Shaping an antibody interface on the RGS domain of flbA

A helical threonine sat at the centre of the modelled binding site on the RGS domain of developmental regulator flbA from Emericella nidulans. It offered the binder, an antibody Fv, a methyl group for packing and both a hydroxyl and backbone atoms for hydrogen bonds. All structures and binding effects here were computed, not measured.

Target sequence: SNNARLNHILQDPALRLLFREFLRFSLCEENLSFYIDVSEFTTQYHKFDKVGHFKKPDAVRETLAAAYGLYNAFLAPGSPCELNIDHALRNSLASRMTKAVGDDDSMLKSLQEVVQLFEMAQTSVFKLMSSDSVPKFLRDPKYSAI

Starting Fv: VH: QVQLQESGPGLVKPSETLSLTCTVSGFSLSKYNGHWVRQAPGKGLEWLGVIAFYGFTEYNTPFTSRLTISVDTSKNQFSLKLSSVTAADTAVYYCARQKGESLDHWGQGTLVTVSS VL: EIVLTQSPDFQSVTPKEKVTITCRASQSVESNLHWYQQKPDQSPKLLIKHTSELLSGIPSRFSGSGSGTDFTLTINSLEAEDAATYYCQQFEVLPLTFGQGTKLEIK

Modelled complex:
């Protein structure tokens, strides 16, 4: 399946670099950049959660700061790498980012909701790349011999 | 005691940049979000934007190209810069603190007049 | 963007009367609807958060109700000091929006 092909491409550093080059020429590189950056963010979040690191308020604040970086780079209106994602999903992220208030016991709950929304956006972008970009990449004469 | 105080020039020339500072006390900007809201003479309230303690900003749609909100937690201040102003930007400008999902404390407001 | 429409725009009221101000949202804001009072030459003051939660220090004659798209601010037995402009505000989605305001005057 194209999902399996995309996973293979993303796991192989050489194929991933070629796929990034293809997306750059297709003006879709931001989809891959977002996917990778969200994967790094969610991996770190889950590691911190598993070891109980979020009992420290500063750890929660730092993770919210990382979420802000992703939002500002890819999702904020007019951002340099703005993705074409569902308006309702983008609006939910913006609202939840605003509601993440630092001295409230609900700060961790807000972080959890932000992570879930980024995971939903990441899934949407993965499906887009799998259904559109992967078939084009594999058919392109420049890359099909590889 | 939670207090917010706006400061800045009351008169700005057209096409220049309006610059305001909100100085806060009784709470930490490292823990609360700050908002800017304005009110043209005789008119209603217009939300301009928000800055979160971790640097997140969001601006009302008409202002996205002209507005910058920033924070300096070491000075307990957050600021507004609105470029390319016209007479339509004449208003009382308020800063406000967000607690939860409402604006629970407001500054007294400062009138900014845009005139040549 | 969620548009909030208040009714009425203006009302002249006799003291001790019951006053009702409505706020209608263009789409659901669930219960994320807040009310502010603004007296002449003063900044807005938060009265009610989340539809019906009265802030500490606000007189019990103020109450709020509603959900979804239709909300009401009620003043039971108006006092002279309640002459002000009242605004509803939603925070369900950004941008934050305010109603156009309802001005109450004392007869």
């Amino acid at each position: 399946s194209n999902n399996a092909r995309l996973n293979h491409i993303l796991q192989d550093p050489a194929l991933r670099l070629l796929f990034r080059e293809f997306l750059r020429f297709s003006l879709c590189e931001e989809n891959l950049s977002f996917y990778i950056d969200v994967s790094e963010f969610t991996t770190q979040y889950h590691k911190f959660d598993k070891v109980g690191h979020f009992k420290k308020p500063d750890a929660v604040r730092e993770t919210l700061a990382a979420a802000y970086g992703l939002y500002n780079a890819f999702l904020a209106p007019g951002s340099p790498c703005e993705l074409n994602i569902d308006h309702a999903l983008r609006n939910s992220l913006a609202s939840r980012m605003t509601k993440a208030v630092g001295d409230d016991d609900s700060m961790l709950k807000s972080l959890q909701e932000v992570v879930q929304l980024f995971e939903m956006a990441q899934t949407s972008v993965f499906k887009l790349m799998s259904s559109d970009s992967v078939p084009k990449f594999l058919r392109d004469p420049k890359y099909s011999a590889i | 005691q939670v207090q917010l105080q706006e400061s800045g020039p009351g008169l700005v020339k057209p096409s220049e940049t309006l610059s305001l500072t909100c100085t806060v006390s009784g709470f930490s900007l490292s823990k609360y979000n700050g908002h800017w809201v304005r009110q043209a003479p005789g008119k209603g309230l217009e939300w301009l934007g928000v800055i979160a303690f971790y640097g997140f900003t969001e601006y009302n749609t008409p202002f996205t190209s002209r507005l910058t909100i920033s924070v300096d937690t070491s000075k307990n201040q957050f600021s507004l810069k609105l470029s390319s102003v016209t007479a339509a930007d004449t208003a009382v400008y308020y800063c406000a603190r967000q607690k939860g999902e409402s604006l629970d404390h407001w500054g007294q407001g400062t009138l900014v007049t845009v005139s040549s | 963007e969620i548009v909030l429409t208040q009714s009425p725009d203006f009302q002249s009221v006799t003291p001790k009367e019951k006053v009702t101000i409505t706020c209608r949202a263009s789409q659901s804001v669930e219960s994320n609807l807040h009310w502010y009072q603004q007296k002449p030459d003063q900044s807005p003051k938060l009265l009610i958060k989340h539809t019906s939660e009265l802030l500490s220090g606000i007189p019990s004659r103020f109450s709020g109700s509603g959900s979804g798209t239709d909300f009401t601010l009620t003043i039971n037995s108006l006092e002279a000091e309640d002459a002000a402009t009242y605004y509803c505000q939603q925070f369900e989605v950004l941008p934050l929006t305010f109603g156009q305001g309802t001005k109450l005057e004392i007869k």

Numbering runs sequentially along each chain, not by an antibody scheme. The threonine, target Thr98, initially lay against heavy-chain Val50 and Phe56 and light-chain Phe91, while heavy-chain Asn33 and Gln98 hydrogen-bonded to its backbone.

The first candidate put phenylalanine in place of heavy-chain Tyr54, aspartate in place of light-chain Ser31 and tyrosine in place of light-chain Phe91. Against the starting design, it was predicted to tie on binding. Without a hydroxyl, Phe54 lost the hydrogen bond to the target Met97 backbone, while Tyr91 added hydrogen bonding to target Thr98 and Asp31 made no lasting contact. Loss and gain may have cancelled, and the start remained the running best.

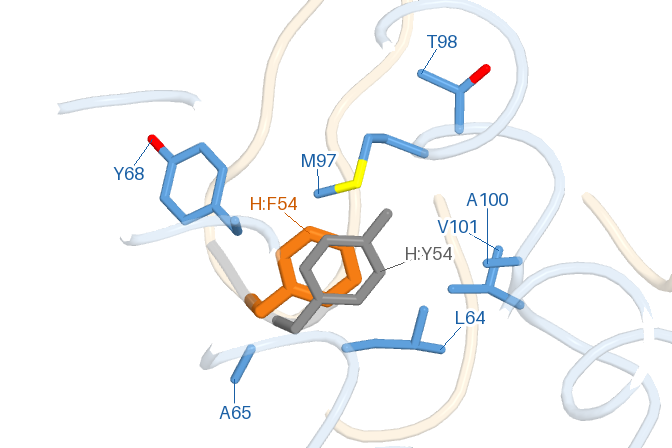
Phenylalanine in place of heavy-chain Tyr54 near target Tyr68 and Met97, with the old side chain gray, the new one orange and target residues blue. The close-ups each come from a single predicted structure, whose polar contacts are dashed; the text follows the consensus of the predictions, so the two can differ.

Glutamate in place of heavy-chain Lys31, with valine in place of heavy-chain Tyr54, was expected to leave the Fv just as able to bind. Glu31 removed a like-charge pairing with target Arg61, but the small valine no longer reached target Leu64 or Met97. Charge relief perhaps offset the lost contacts, and neither mutation was kept.

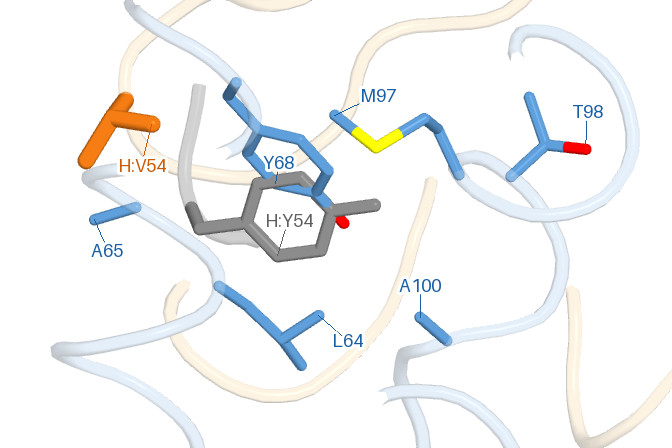
Valine in place of heavy-chain Tyr54, with target Leu64, Ala65, Tyr68 and Met97.

With asparagine in place of heavy-chain Val50, methionine in place of heavy-chain Thr57 and tryptophan in place of heavy-chain Glu101, the predicted grip was looser. Val50 had packed against target Thr98, and Glu101 had formed a salt bridge with target Lys99 that tryptophan could not supply. Either change may have mattered, but this discarded candidate gave no reliable structure.

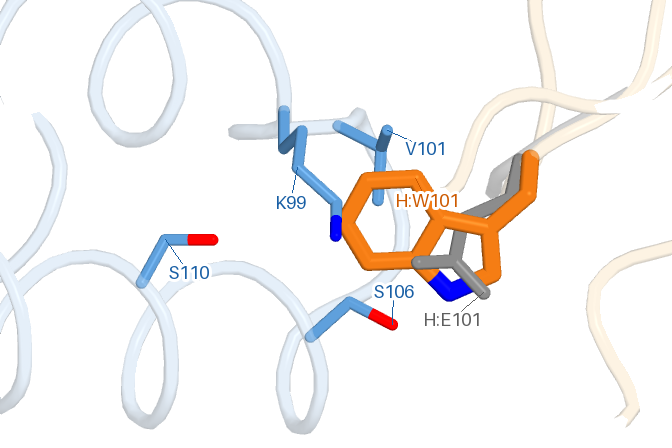
Tryptophan in place of heavy-chain Glu101 near target Lys99 and Val101, with the old binder overlaid on the new pose.

Lysine in place of heavy-chain Ser28, with serine in place of both heavy-chain Asn33 and light-chain Asn32, was flagged for a predicted affinity loss and dropped. Of the original residues, only Asn33 had made a firm contact, with the target Thr98 backbone. The new complex was too uncertain to assign blame.

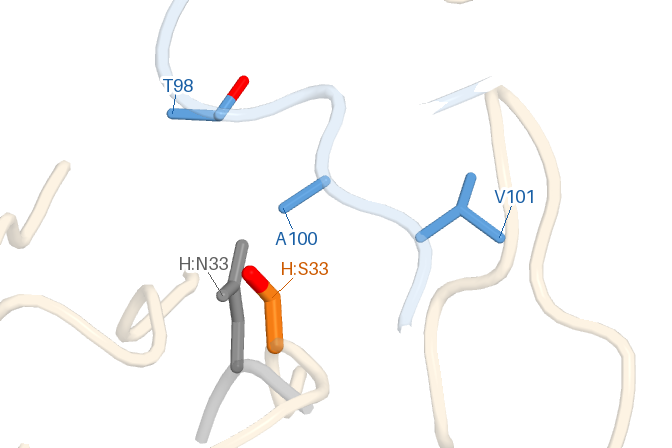
Serine in place of heavy-chain Asn33, with target Thr98, Ala100 and Val101.

Serine in place of heavy-chain Lys31, with isoleucine in place of heavy-chain Gly100, was predicted to lose to the running best. Lys31 had shared a backbone hydrogen bond with target Gly102, while Gly100 had no stable contact. A branched side chain may have strained the glycine's loop, although the rejected candidate could not be placed with confidence.

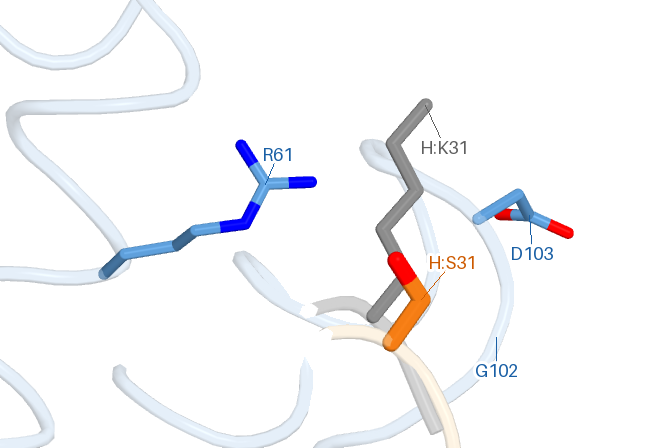
Serine in place of heavy-chain Lys31, with target Arg61, Gly102 and Asp103.

Aspartate in place of heavy-chain Asn33, threonine in place of heavy-chain Ala52 and tyrosine in place of light-chain Phe91 were together expected to leave the Fv less able to bind, and were set aside. Aspartate lacks asparagine's amide donor, so the bond to the target Thr98 backbone may have failed, but there was no dependable model to check.

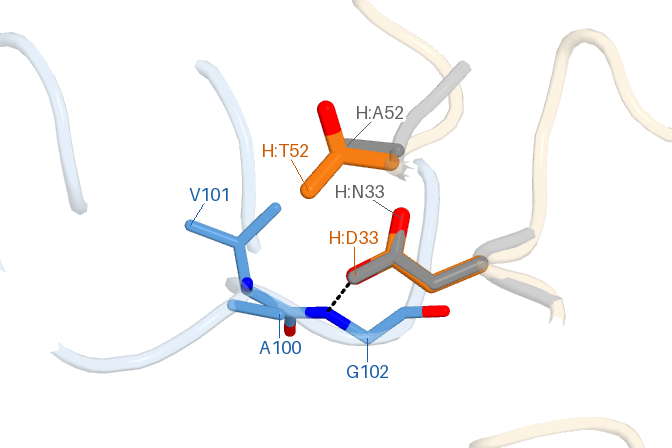
Aspartate and threonine in place of heavy-chain Asn33 and Ala52 near target Ala100, Val101 and Gly102, with the old binder overlaid on the new pose.

With serine in place of heavy-chain Asn33, phenylalanine in place of heavy-chain Tyr54 and aspartate in place of light-chain Glu92, the computed grip was no tighter or looser. The side chains of Asn33 and Tyr54 had bonded to the target backbone at Thr98 and Met97, so the old contacts did not explain the tie, and the new ones were unresolved. Nothing was carried forward.

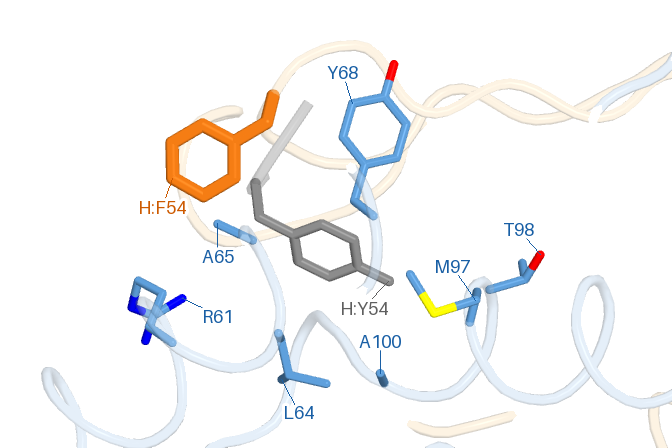
Phenylalanine in place of heavy-chain Tyr54, with target Leu64, Ala65, Tyr68 and Met97.

Tyrosine in place of heavy-chain Asn33, alone, drew a prediction of lower affinity and was not kept. No trustworthy structure emerged, but the ring was plausibly too large for the space where asparagine had met the target Thr98 backbone. Crowding would also fit the tolerance of small serine in one earlier combination.

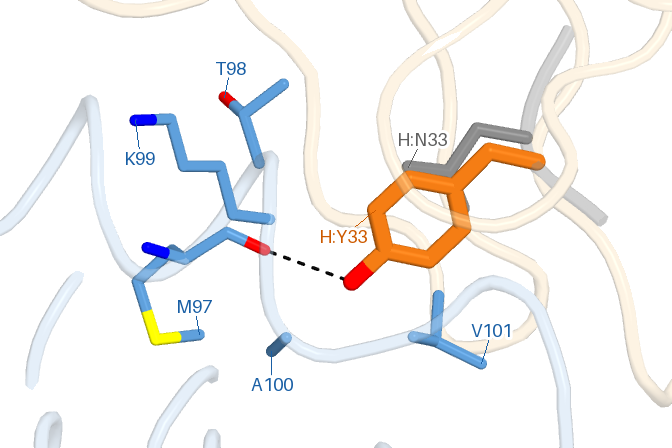
Tyrosine in place of heavy-chain Asn33, with target Met97 through Val101.

Against the running best, asparagine in place of light-chain Leu94 was a predicted tie. Leucine had rested on target Ala94 and bonded through its backbone to target Ser95, whereas asparagine hydrogen-bonded to target Thr98. Meanwhile, heavy-chain Asn33 and Gln98 lost their bonds to that threonine's backbone. Contacts seemed merely to have been traded, and leucine stayed.

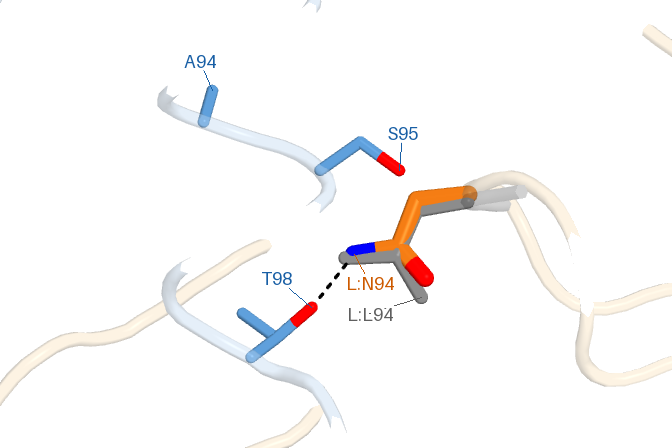
Asparagine in place of light-chain Leu94 near target Ala94, Ser95 and Thr98, with the old binder overlaid on the new pose.

Tyrosine in place of light-chain Phe91, with leucine in place of light-chain Val93, was expected to leave the Fv better able to bind. Tyr91 exchanged packing for a hydrogen bond to target Thr98, pairing hydroxyl with hydroxyl. Leu93 only grazed target Asn91, Ser92 and Ser95, where valine had grazed Ser95. The new bond was a plausible cause, though neither mutation was tested alone. Both entered the running best.

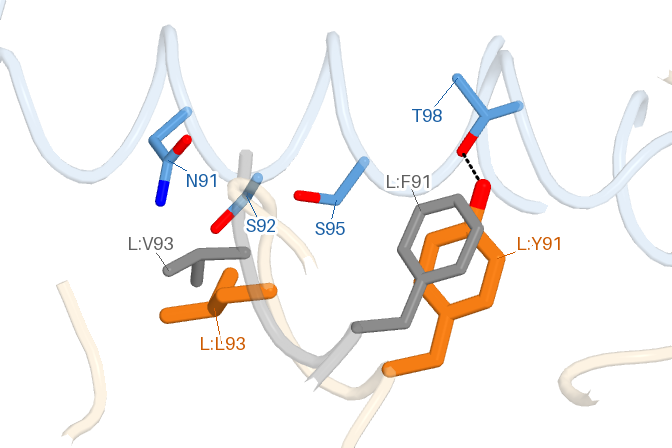
Tyrosine and leucine in place of light-chain Phe91 and Val93, with target Asn91, Ser92, Ser95 and Thr98.

With glutamate in place of light-chain Asn32, the modelled grip was about the same. Asparagine had brushed target Lys99, but glutamate, despite its complementary charge, formed no lasting contact and was not retained.

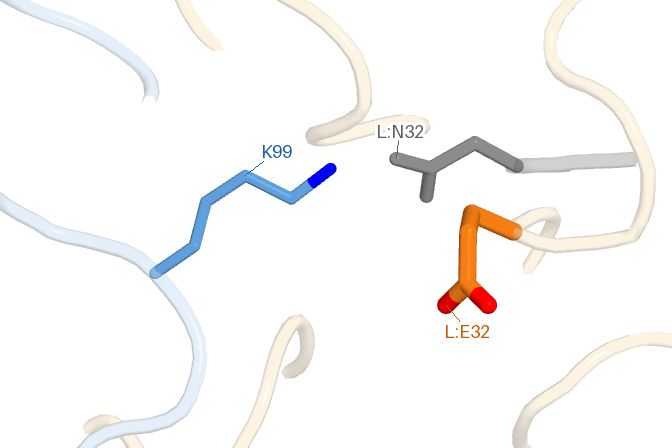
Glutamate in place of light-chain Asn32, with target Lys99.

Leucine in place of heavy-chain Phe56, with histidine in place of light-chain Tyr91, registered as neutral for predicted affinity. Leucine held target Tyr68, Tyr71 and Met97 but lost Ala94 and Thr98, and histidine leaned on target Lys99 instead of bonding to Thr98. New packing by heavy-chain Val50 and Tyr54 may have compensated. The running best stood.

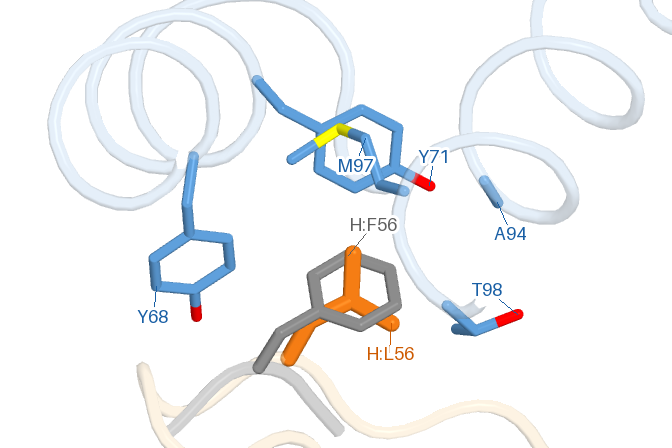
Leucine in place of heavy-chain Phe56, with target Tyr68, Tyr71 and Met97.

Glutamine in place of heavy-chain Tyr32, histidine in place of heavy-chain Gly55 and glutamine in place of light-chain Leu94 were predicted to lose heavily to the running best. Tyr32 had lain against target Gly102, Gly55 had skimmed target Tyr68, and Leu94 had covered target Ala94 and Ser95. Lost packing or a distorted glycine turn could have been responsible, but the discarded candidate's placement was uncertain.

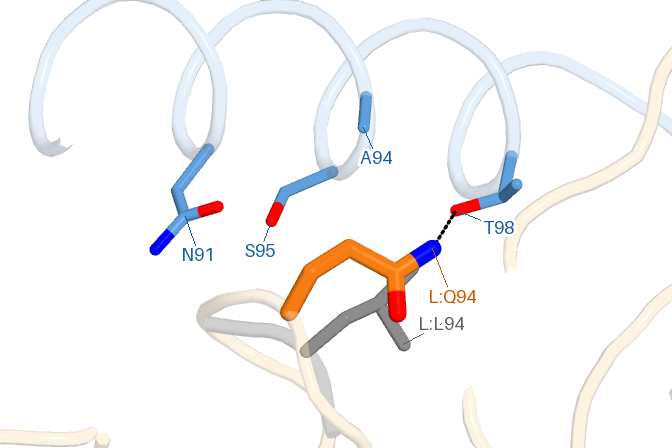
Glutamine in place of light-chain Leu94, with target Asn91, Ala94, Ser95 and Thr98.

Asparagine in place of heavy-chain Lys99, with serine in place of heavy-chain Gly100, probably left the Fv less able to bind, by computation. Position 99 stayed marginal, and Ser100 gained a backbone hydrogen bond with target Val101. However, heavy-chain Tyr32 and Asn33 lost their packing against target Gly102 and Val101, which may have outweighed that bond. The pair was dropped.

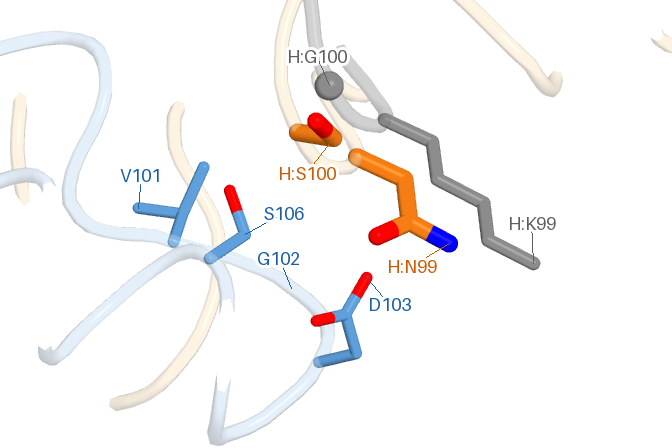
Asparagine and serine in place of heavy-chain Lys99 and Gly100, with target Val101, Gly102 and Asp103.

With methionine in place of heavy-chain Phe56, serine in place of heavy-chain Gly100 and glutamate in place of light-chain Leu55, the predicted grip was tighter. Methionine kept the ring's contacts with target Tyr68, Tyr71, Ala94, Met97 and Thr98, while heavy-chain Val50 and Tyr54 settled onto target Thr98 and Met97. Ser100 touched the target only lightly, and Glu55 had no stable partner. Flexible methionine perhaps let its neighbours fit more closely, but its effect was not isolated. All three mutations were carried forward.

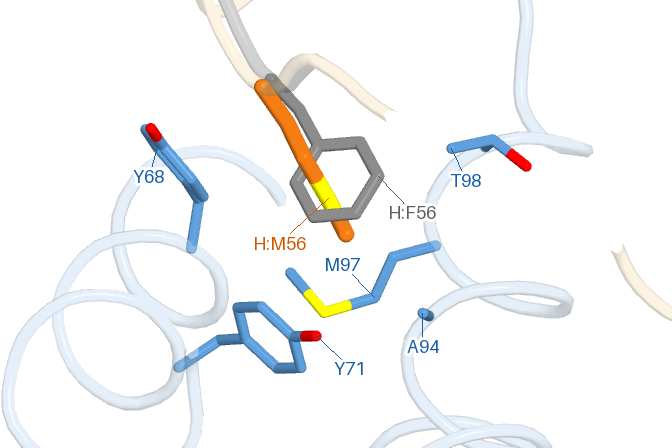
Methionine in place of heavy-chain Phe56, with target Tyr68, Tyr71, Ala94, Met97 and Thr98.

Aspartate in place of light-chain Ser31 signalled no real change in computed affinity. Neither side chain engaged the target steadily. Elsewhere, heavy-chain Glu101 gained a salt bridge to target Arg96 while heavy-chain Glu58 lost its hydrogen bond to target Tyr71, among shifts that may have balanced out. Serine stayed.

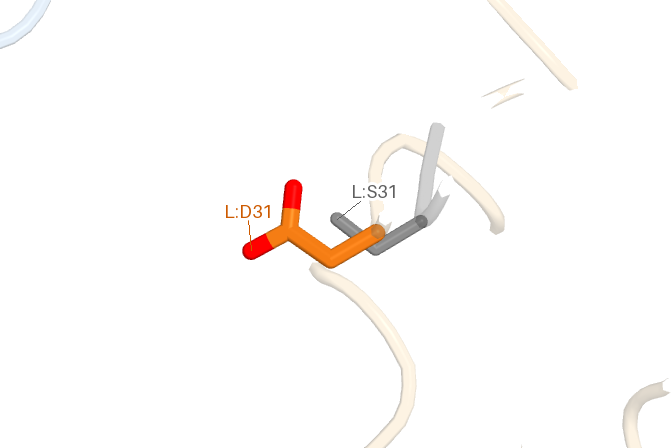
Aspartate in place of light-chain Ser31, with no target residue near enough to draw.

Glutamine in place of heavy-chain Phe53, with phenylalanine in place of both heavy-chain Tyr54 and Met56, probably lost to the running best on predicted binding. Gln53 traded packing against target Arg61, Val101 and Met107 for hydrogen bonds to target Arg61 and the Ala100 backbone. Phe54 let go of target Leu64 and Met97, while Phe56 matched methionine's contacts. The new polar bonds may not have repaid the lost nonpolar contact, and the candidate was rejected.

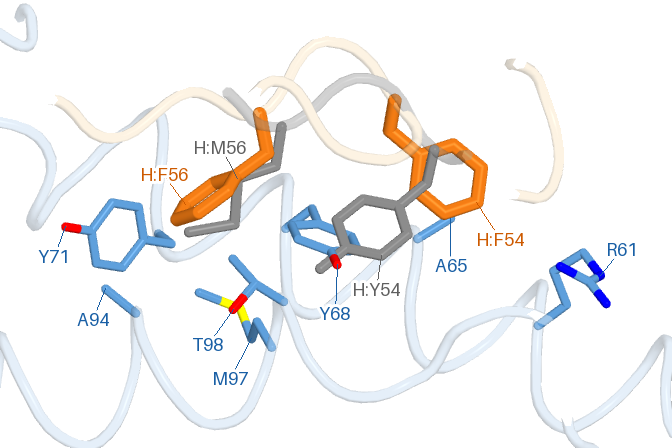
Phenylalanine in place of heavy-chain Tyr54 and Met56, with target Ala65, Tyr68, Tyr71 and Met97.

Glutamine in place of light-chain Asn32 was expected to leave the Fv better able to bind, and was kept. Like asparagine, it only brushed target Lys99, although heavy-chain Phe53 gained packing against target Leu64. Glutamate had tied on an earlier background, so a longer, neutral amide may have suited this position, but the local contacts did not explain the gain.

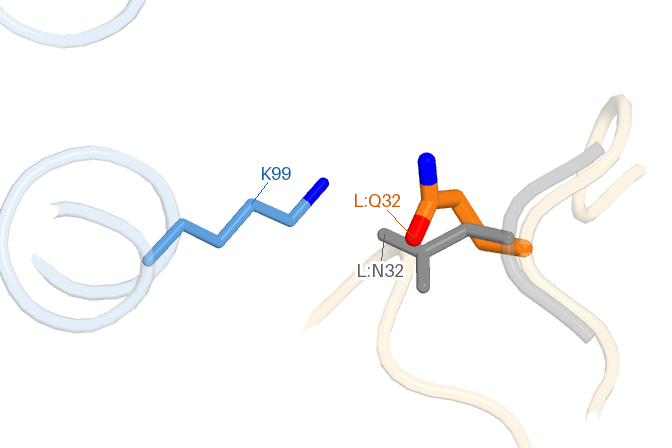
Glutamine in place of light-chain Asn32, with target Lys99.

That candidate was the best overall: VH: QVQLQESGPGLVKPSETLSLTCTVSGFSLSKYNGHWVRQAPGKGLEWLGVIAFYGMTEYNTPFTSRLTISVDTSKNQFSLKLSSVTAADTAVYYCARQKSESLDHWGQGTLVTVSS VL: EIVLTQSPDFQSVTPKEKVTITCRASQSVESQLHWYQQKPDQSPKLLIKHTSELESGIPSRFSGSGSGTDFTLTINSLEAEDAATYYCQQYELLPLTFGQGTKLEIK

It carried heavy-chain Met56 and Ser100 and light-chain Gln32, Glu55, Tyr91 and Leu93. It was predicted to bind far better than the start, with moderate confidence in its modelled interface.

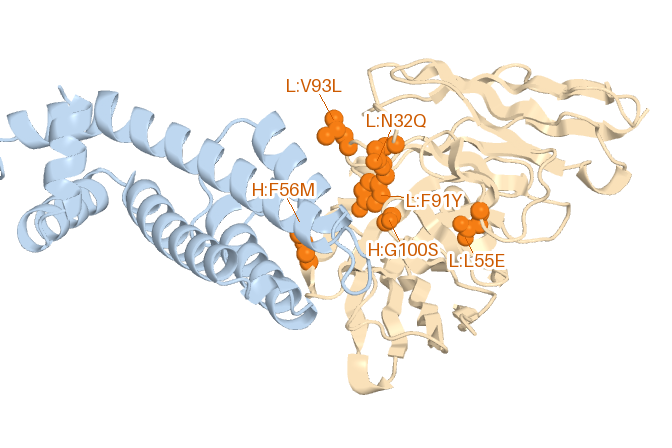
The final complex, with the target pale blue, the binder pale orange and side chains that differ from the start as orange spheres.

Taken together, the predictions favored surrounding target Thr98 with both packing and hydrogen bonds. Heavy-chain Val50 supplied a small nonpolar surface, heavy-chain Asn33 and Gln98 offered amides to the backbone, and light-chain Tyr91 added a hydroxyl. The neighbouring target patch of Leu64, Tyr68, Tyr71, Met97 and Val101 suited large, mostly nonpolar side chains, namely heavy-chain Phe53, Tyr54 and Met56. At the edge, light-chain Leu94 covered target Ala94 and Ser95, acidic light-chain Glu92 paired with target Arg96 and Lys99, and glutamine was the preferred residue at light-chain position 32.

The clearest thing to avoid was a bulky ring at heavy-chain position 33. Less certainly, because the mutations came in groups, the predictions disfavored large replacements for heavy-chain Gly55, Gly100 and Glu101, and polar ones for heavy-chain Val50 and Phe53. Extra negative charge at light-chain positions 31 and 32, where it found no steady partner, brought no predicted benefit.